The target is a DUF4157 domain-containing protein from Bacteroidota.

Target sequence: MRFKGFLLNIPSLWVDGMALFPFILSRRKTPSRYFLNHERIHLKQQLELGLVIFYVWYFVEYLIRLAQYRKHYLAYLHISFEKEAYTHERDLGYLRKRRFCAWWKYL

Starting minibinder sequence: MSPELKGKYLFYLDEIDAGLIAAAKLGFSEDEGDELIDDAYELAEKAADDVKDKEARKTLKKVAKKRKKEIKKIVKKIKKQ

In silico complex, binder last:
């Protein structure tokens, strides 16, 4: 994917960052390259599913993982989208080699 | 092709278009916009490949190609303002 996303700095953002196709929302003005790579993986996931389906699936999966692990942070880390993103965030070449709907492997 | 499948695909394309329009209004460059449109619609056509019915698949890809041309025109018009 040649597209890198459009960065919007929002200092009042309730999280450190989030992807909202085509934007990357960041609490920080100058986020790290690994943060950007992580959010770009989410942009690709959003393009594959569509924005509404992505967030509905994200939330449903969060609830399932919350029931499994009974702790919010563990539930978050085990969401398939987040597992893919954290696994590859330090691999800056990942998006060039990523296969269609790669997040499916992390269910 | 079922009206439900067509409606879901059109809604998906509308989500893409809404994001592209928002980016154009915020003043992102025409070159970045064209790359985004091309990348997004390439994936939209690939998403249609998951449709098993050959005629539906062909129709959805045709819709995506037409919509790609339309959104490029809309974005270009916005950037002229």

All structures and outcomes here are computed predictions, plausible but untested by experiment.

Q: The starting design is the first incumbent, the best so far, on which a mutant is built and judged. Its L43, in helix 2, touches target K44, L47 and F100. What does L43->T do?

A: It is predicted to strengthen binding greatly, and the mutant becomes the incumbent. T43 hydrogen-bonds to target K44 and rests against L47 and E48. A smaller side chain probably fits this site better.

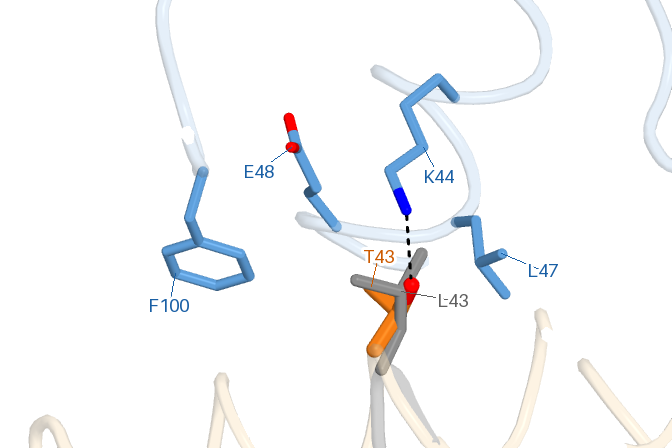
Binder L43->T, with the old side chain gray, the new one orange, and target K44, L47, E48 and F100 blue. Dashes in these pictures mark polar contacts in a single prediction; the description keeps to bonds found in a majority of the models.

Q: In binder helix 2, G33 has no lasting contact and D50 grazes target F100. How do G33->I and D50->M fare together?

A: The pair is predicted to strengthen binding, and both are carried forward. I33 meets target F6, and M50 lies against target F100. Covering these rings with nonpolar side chains may help, though neither change can be credited alone.

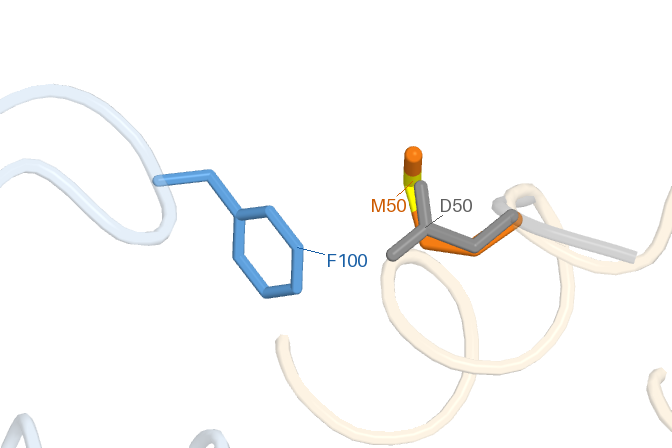
Binder D50->M beside target F100.

Q: Binder T43 hydrogen-bonds to target K44 and touches L47 and E48. What follows from T43->V?

A: Predicted binding is about the same, so T43 stays. Valine, similar in shape, keeps the contacts with target L47 and E48 without the hydrogen bond, suggesting that size matters more than the hydroxyl.

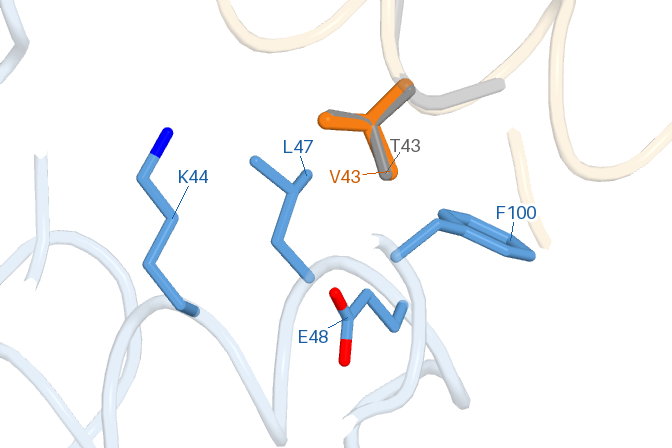
Binder T43->V among target K44, L47, E48 and F100.

Q: Binder A23, in helix 1, touches target F6 and F23, while T43 meets target K44, L47 and E48. What about A23->L with T43->W?

A: This mutant is predicted to weaken binding greatly and is set aside. Its placement on the target is uncertain, so no new contacts can be trusted. Either larger side chain could crowd the interface.

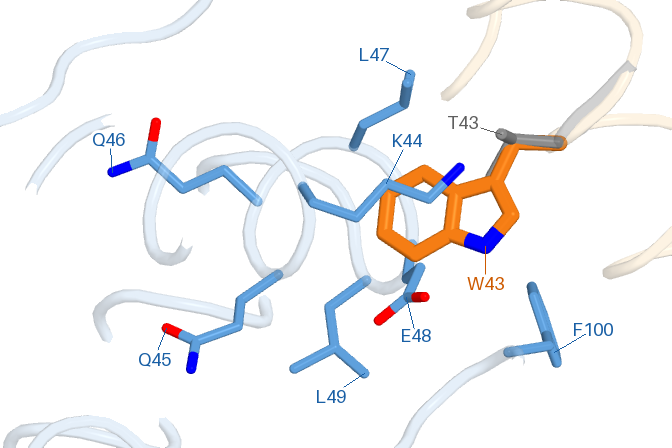
Binder T43->W laid onto the incumbent's pose, with target K44 through L49 and F100.

Q: Binder F11, in helix 1, rests on target V52. What happens when F11->M accompanies T43->W, at the site beside target K44, L47 and E48?

A: Binding is predicted to weaken greatly, and the incumbent stands. W43 touches target K44, L47, E48 and F100 and hydrogen-bonds to E48. However, M11 has no steady partner, and binder E15 loses its bond to target V52. The bulky ring may displace the binder, but this mutant cannot separate the two changes.

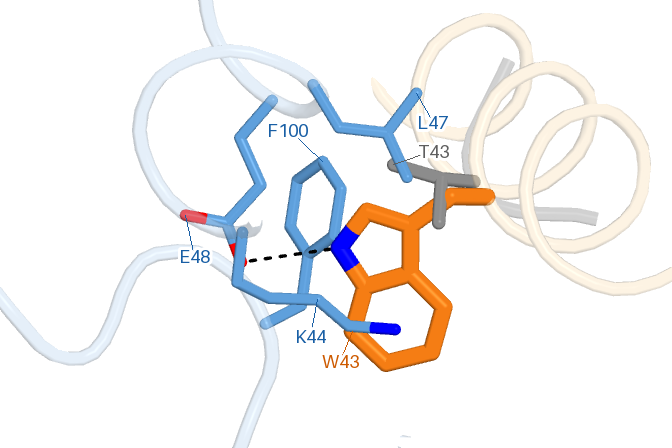
Binder T43->W with target K44, L47, E48 and F100.

Q: Binder Y12, in helix 1, hydrogen-bonds to the backbone of target L47 and touches L49 and G50. How does Y12->F compare?

A: It is predicted to weaken binding sharply, so Y12 remains. F12 touches only target G50. Without its hydroxyl, the large ring may be poorly anchored beside the target backbone.

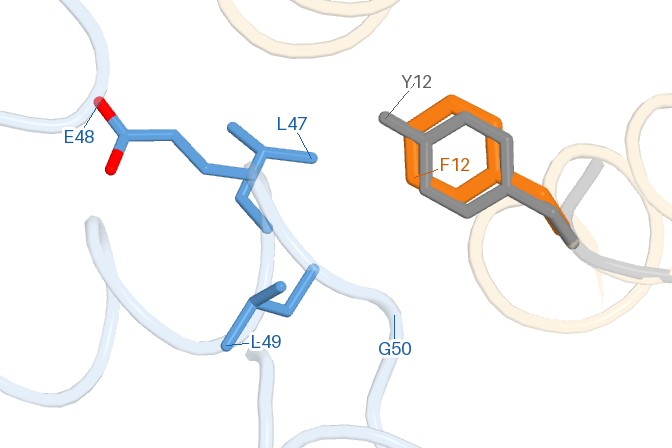
Binder Y12->F near target L47, E48, L49 and G50.

Q: F28, in a binder loop, lies against target F6, L8 and F23. What does F28->W do?

A: It leaves predicted binding essentially unchanged and is not adopted. W28 meets the same residues, so phenylalanine seems sufficient for this nonpolar strand surface.

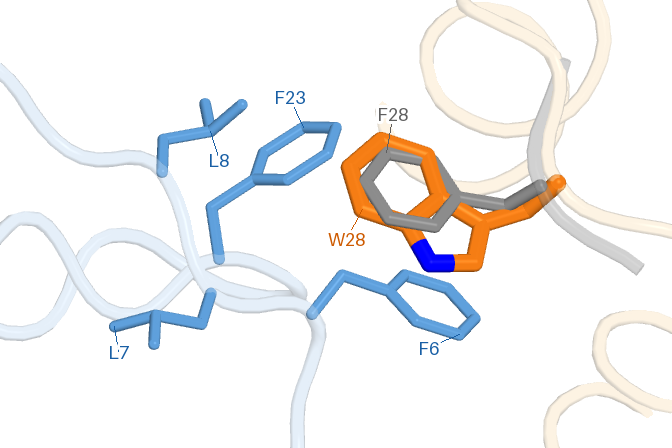
Binder F28->W with target F6, L7, L8 and F23.

Q: Binder I16, in helix 1, touches target L47. What is the effect of I16->W?

A: The change is predicted to weaken binding and is dropped. W16 reaches target F21, Q46, L47, G50 and L51. These wider contacts do not explain the loss, though the double ring may fit awkwardly.

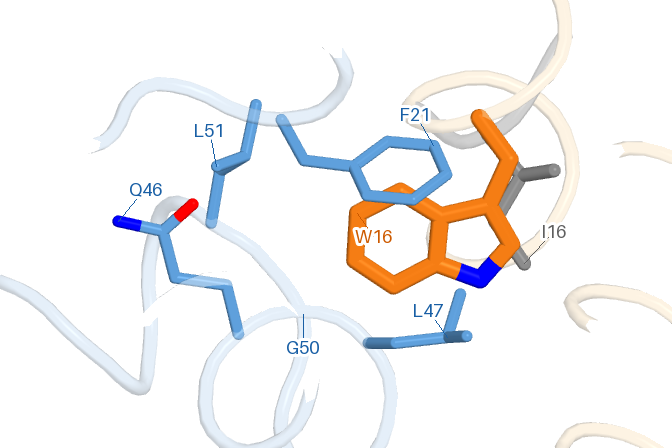
Binder I16->W among target F21, Q46, L47, G50 and L51.

Q: Binder E15, in helix 1, touches target G50 and L51 and hydrogen-bonds to the backbone of L51 and V52. What comes of E15->A?

A: A large weakening of binding is predicted, so E15 is kept. A15 makes no lasting contact, and binder Y12 loses touch with target L49. Glutamate probably secures this region by accepting backbone hydrogen bonds, which alanine's methyl group cannot do.

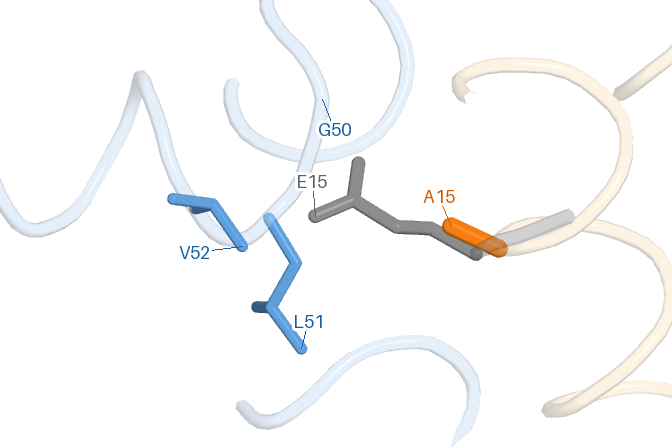
Binder E15->A beside target G50, L51 and V52.

Q: Binder L36, in helix 2, touches target F3, F6, F21 and P22. How does L36->A fare?

A: It is predicted to strengthen binding, making this mutant the incumbent. A36 touches only target F3, but binder Y12 now rests on target L47, and binder L20 on target F21. Removing bulk may let helix 1 settle closer.

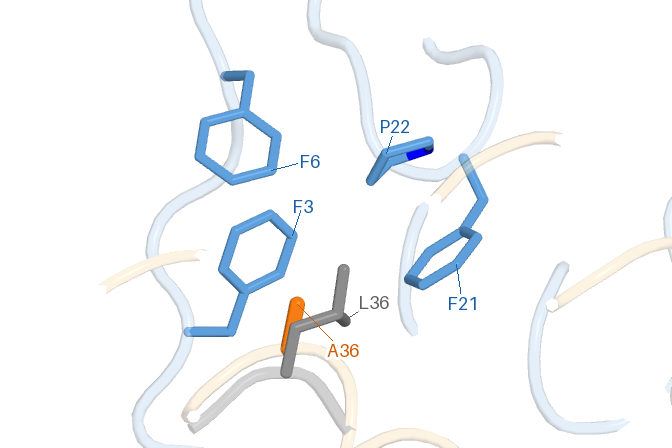
Binder L36->A among target F3, F6, F21 and P22.

Q: Binder E35, in helix 2, only brushes target R2 and F3. What does E35->W bring?

A: Predicted binding holds level, and E35 stays. W35 lies against target R2, while binder Y12 no longer rests on target L47, perhaps an even trade.

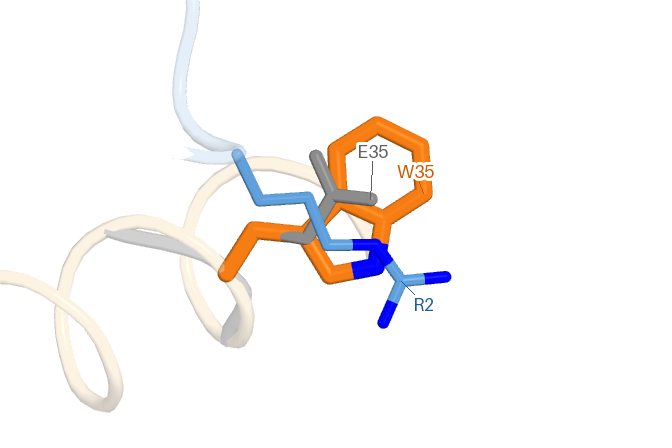
Binder E35->W beside target R2.

Q: In binder helix 1, Y12 bonds to the target L47 backbone and touches L47, L49 and G50, while A22 meets target F23. What about Y12->P with A22->G?

A: Together they are predicted to weaken binding, and neither is kept. P12 touches only target G50, and G22 hardly reaches target F23. Proline and glycine both tend to destabilize helices, so either could contribute.

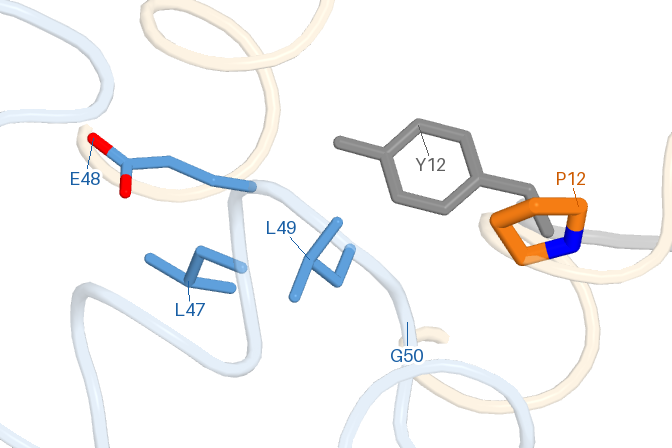
Binder Y12->P near target L47, E48, L49 and G50.

Q: Binder F11 touches target V52. What does F11->M do alone?

A: Binding is predicted to stay much the same, so F11 remains. M11 has no steady contact, and binder E15 loses its bond to target V52 while keeping that to L51. This tolerance points to T43->W as the likely problem in their earlier pairing, although the incumbent has since changed.

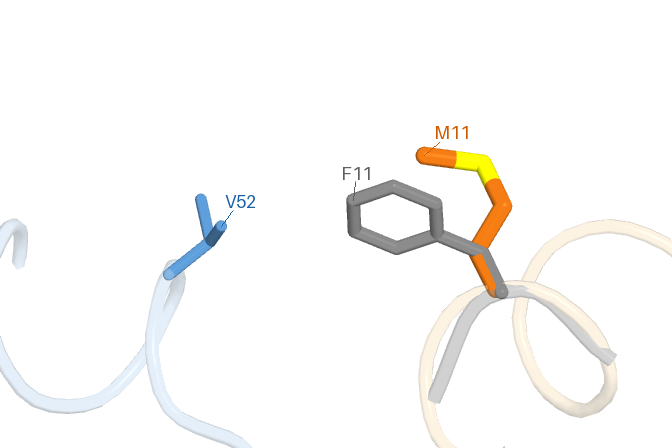
Binder F11->M beside target V52.

Q: Binder Y12 still bonds to the target L47 backbone and touches L47, L49 and G50. What follows from Y12->V?

A: No clear shift in binding is predicted, and Y12 stays. V12 touches only target G50, just as F12 did, so the contacts do not explain their different outcomes. The hydrogen bond appears dispensable here, perhaps because valine is small or because the binder now carries A36.

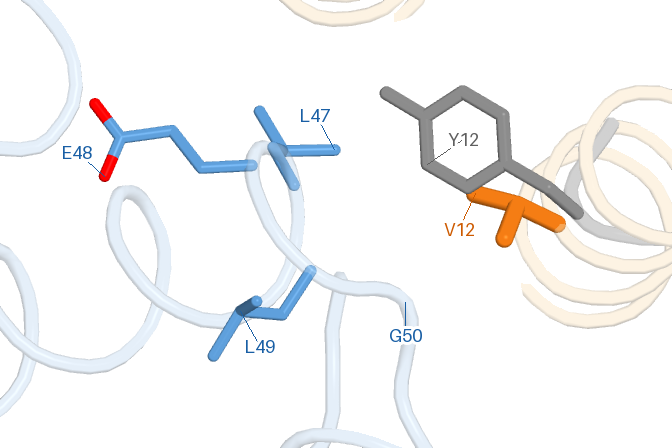
Binder Y12->V with target L47, E48, L49 and G50.

Q: Binder A36 touches target F3. How does A36->F compare?

A: It is predicted to weaken binding, so A36 is retained. F36 reaches target F3, G5, F6, F21 and P22, but binder Y12 stops resting on target L47 and L49, and binder L20 leaves target F21. Like leucine, phenylalanine may hold helix 1 away.

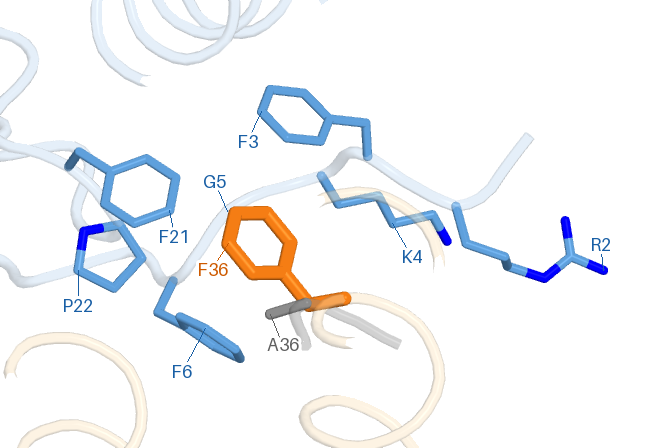
Binder A36->F among target R2 through F6, F21 and P22.

Q: Binder E35 grazes target R2 and F3. What is the effect of E35->V?

A: The prediction is for similar binding, leaving the incumbent in place. V35 makes fuller contact with both residues, yet as with tryptophan, added contact here seems to matter little.

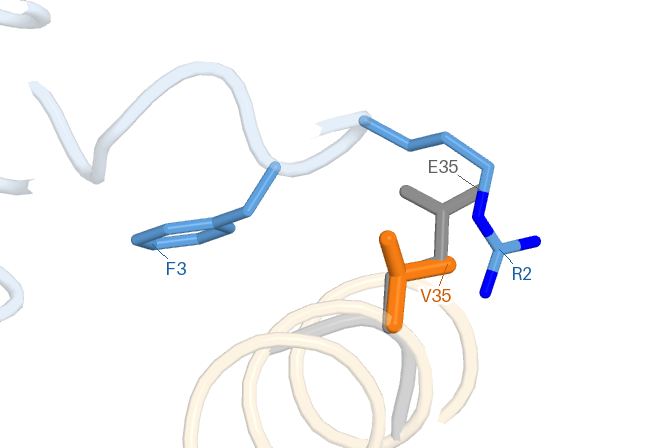
Binder E35->V beside target R2 and F3.

Q: In binder helix 1, Y12 engages target L47, L49 and G50, and L20 touches target F21. What happens with Y12->I and L20->F?

A: The combination is predicted to weaken binding and is set aside. I12 keeps only target G50, F20 spreads over target F6, F21 and P22, and binder E32 loses target F6. Either lost anchoring at 12 or crowding at 20 could be responsible.

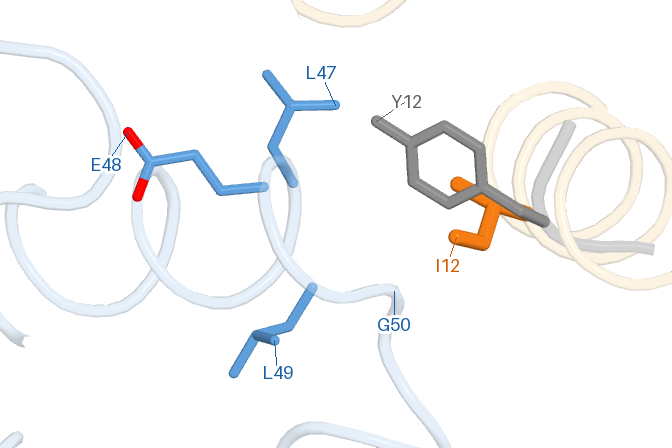
Binder Y12->I near target L47, E48, L49 and G50.

Q: Binder F11 meets target V52, while D39, in helix 2, touches target M1, R2 and F3 and hydrogen-bonds to the backbone of R2 and F3. How do F11->W and D39->H fare?

A: Binding is predicted to weaken, and both are dropped. W11 still meets target V52. H39 touches target F3 and bonds to K44, but the backbone bonds are gone. Their loss is a plausible cause, though D39->H is not tested alone.

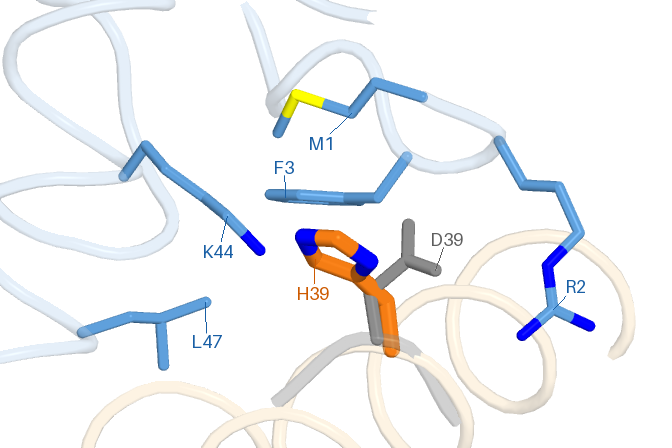
Binder D39->H among target M1, R2, F3, K44 and L47.

Q: Binder I16 touches target L47, while E70, in helix 3, has no lasting contact. What do I16->Y and E70->K do?

A: They leave predicted binding about where it was, and neither is adopted. Y16 touches target F21 and L47 and bonds to the L47 backbone, while K70 has no steady partner. Binder Y12 and A40 no longer rest on target L47, which may offset the gains.

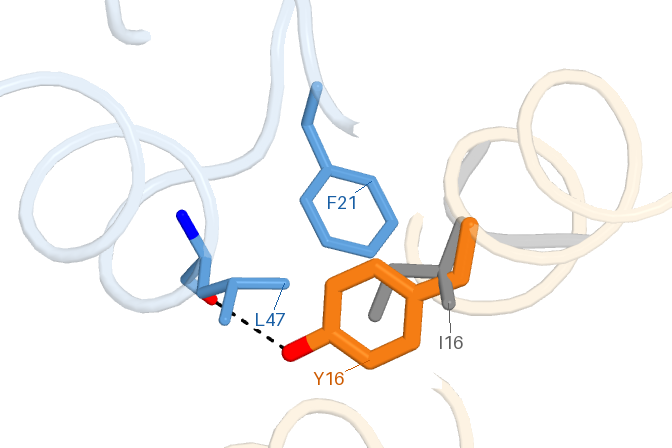
Binder I16->Y beside target F21 and L47.

The best design overall carries G33->I, L36->A, L43->T and D50->M, and is predicted to bind far more strongly than the start, with a confidently modelled interface.

Its sequence: MSPELKGKYLFYLDEIDAGLIAAAKLGFSEDEIDEAIDDAYETAEKAADMVKDKEARKTLKKVAKKRKKEIKKIVKKIKKQ

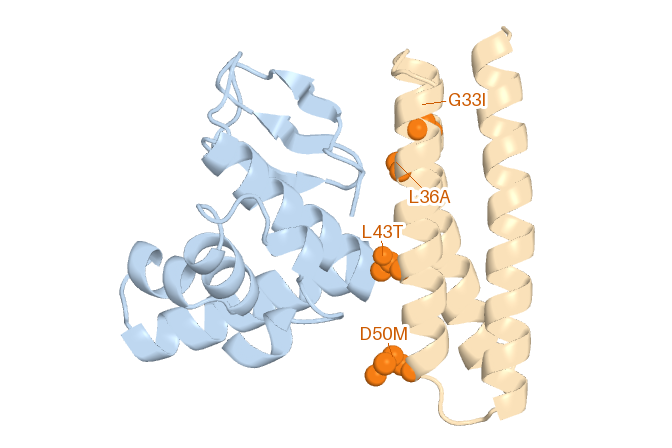
The final complex, with the target pale blue, the binder pale orange and side chains that differ from the start as orange spheres.

Against this target, the predictions favor nonpolar cover for its aromatic rings: binder A22, A23, L26, F28 and I33 over target F6 and F23, binder L20 on target F21, and binder M50 on target F100, with I33 and M50 supported only as a pair. They also favor carboxylates that bond to the target backbone, most clearly binder E15 at target L51 and V52, and probably binder D39 at target R2 and F3. Helix 2 does best with small side chains at two positions, alanine at 36 and threonine or valine at 43. Binder position 12 accepts tyrosine or valine, while 11, 28 and 35 tolerate the single changes tried without gain.

The predictions disfavor bulk at binder positions 36 and 43, tryptophan at 16, phenylalanine at 12, alanine at 15 and, less certainly, helix-breaking residues in helix 1. A side chain that touches more of the target often brings no predicted benefit, particularly when its neighbors lose contact in return.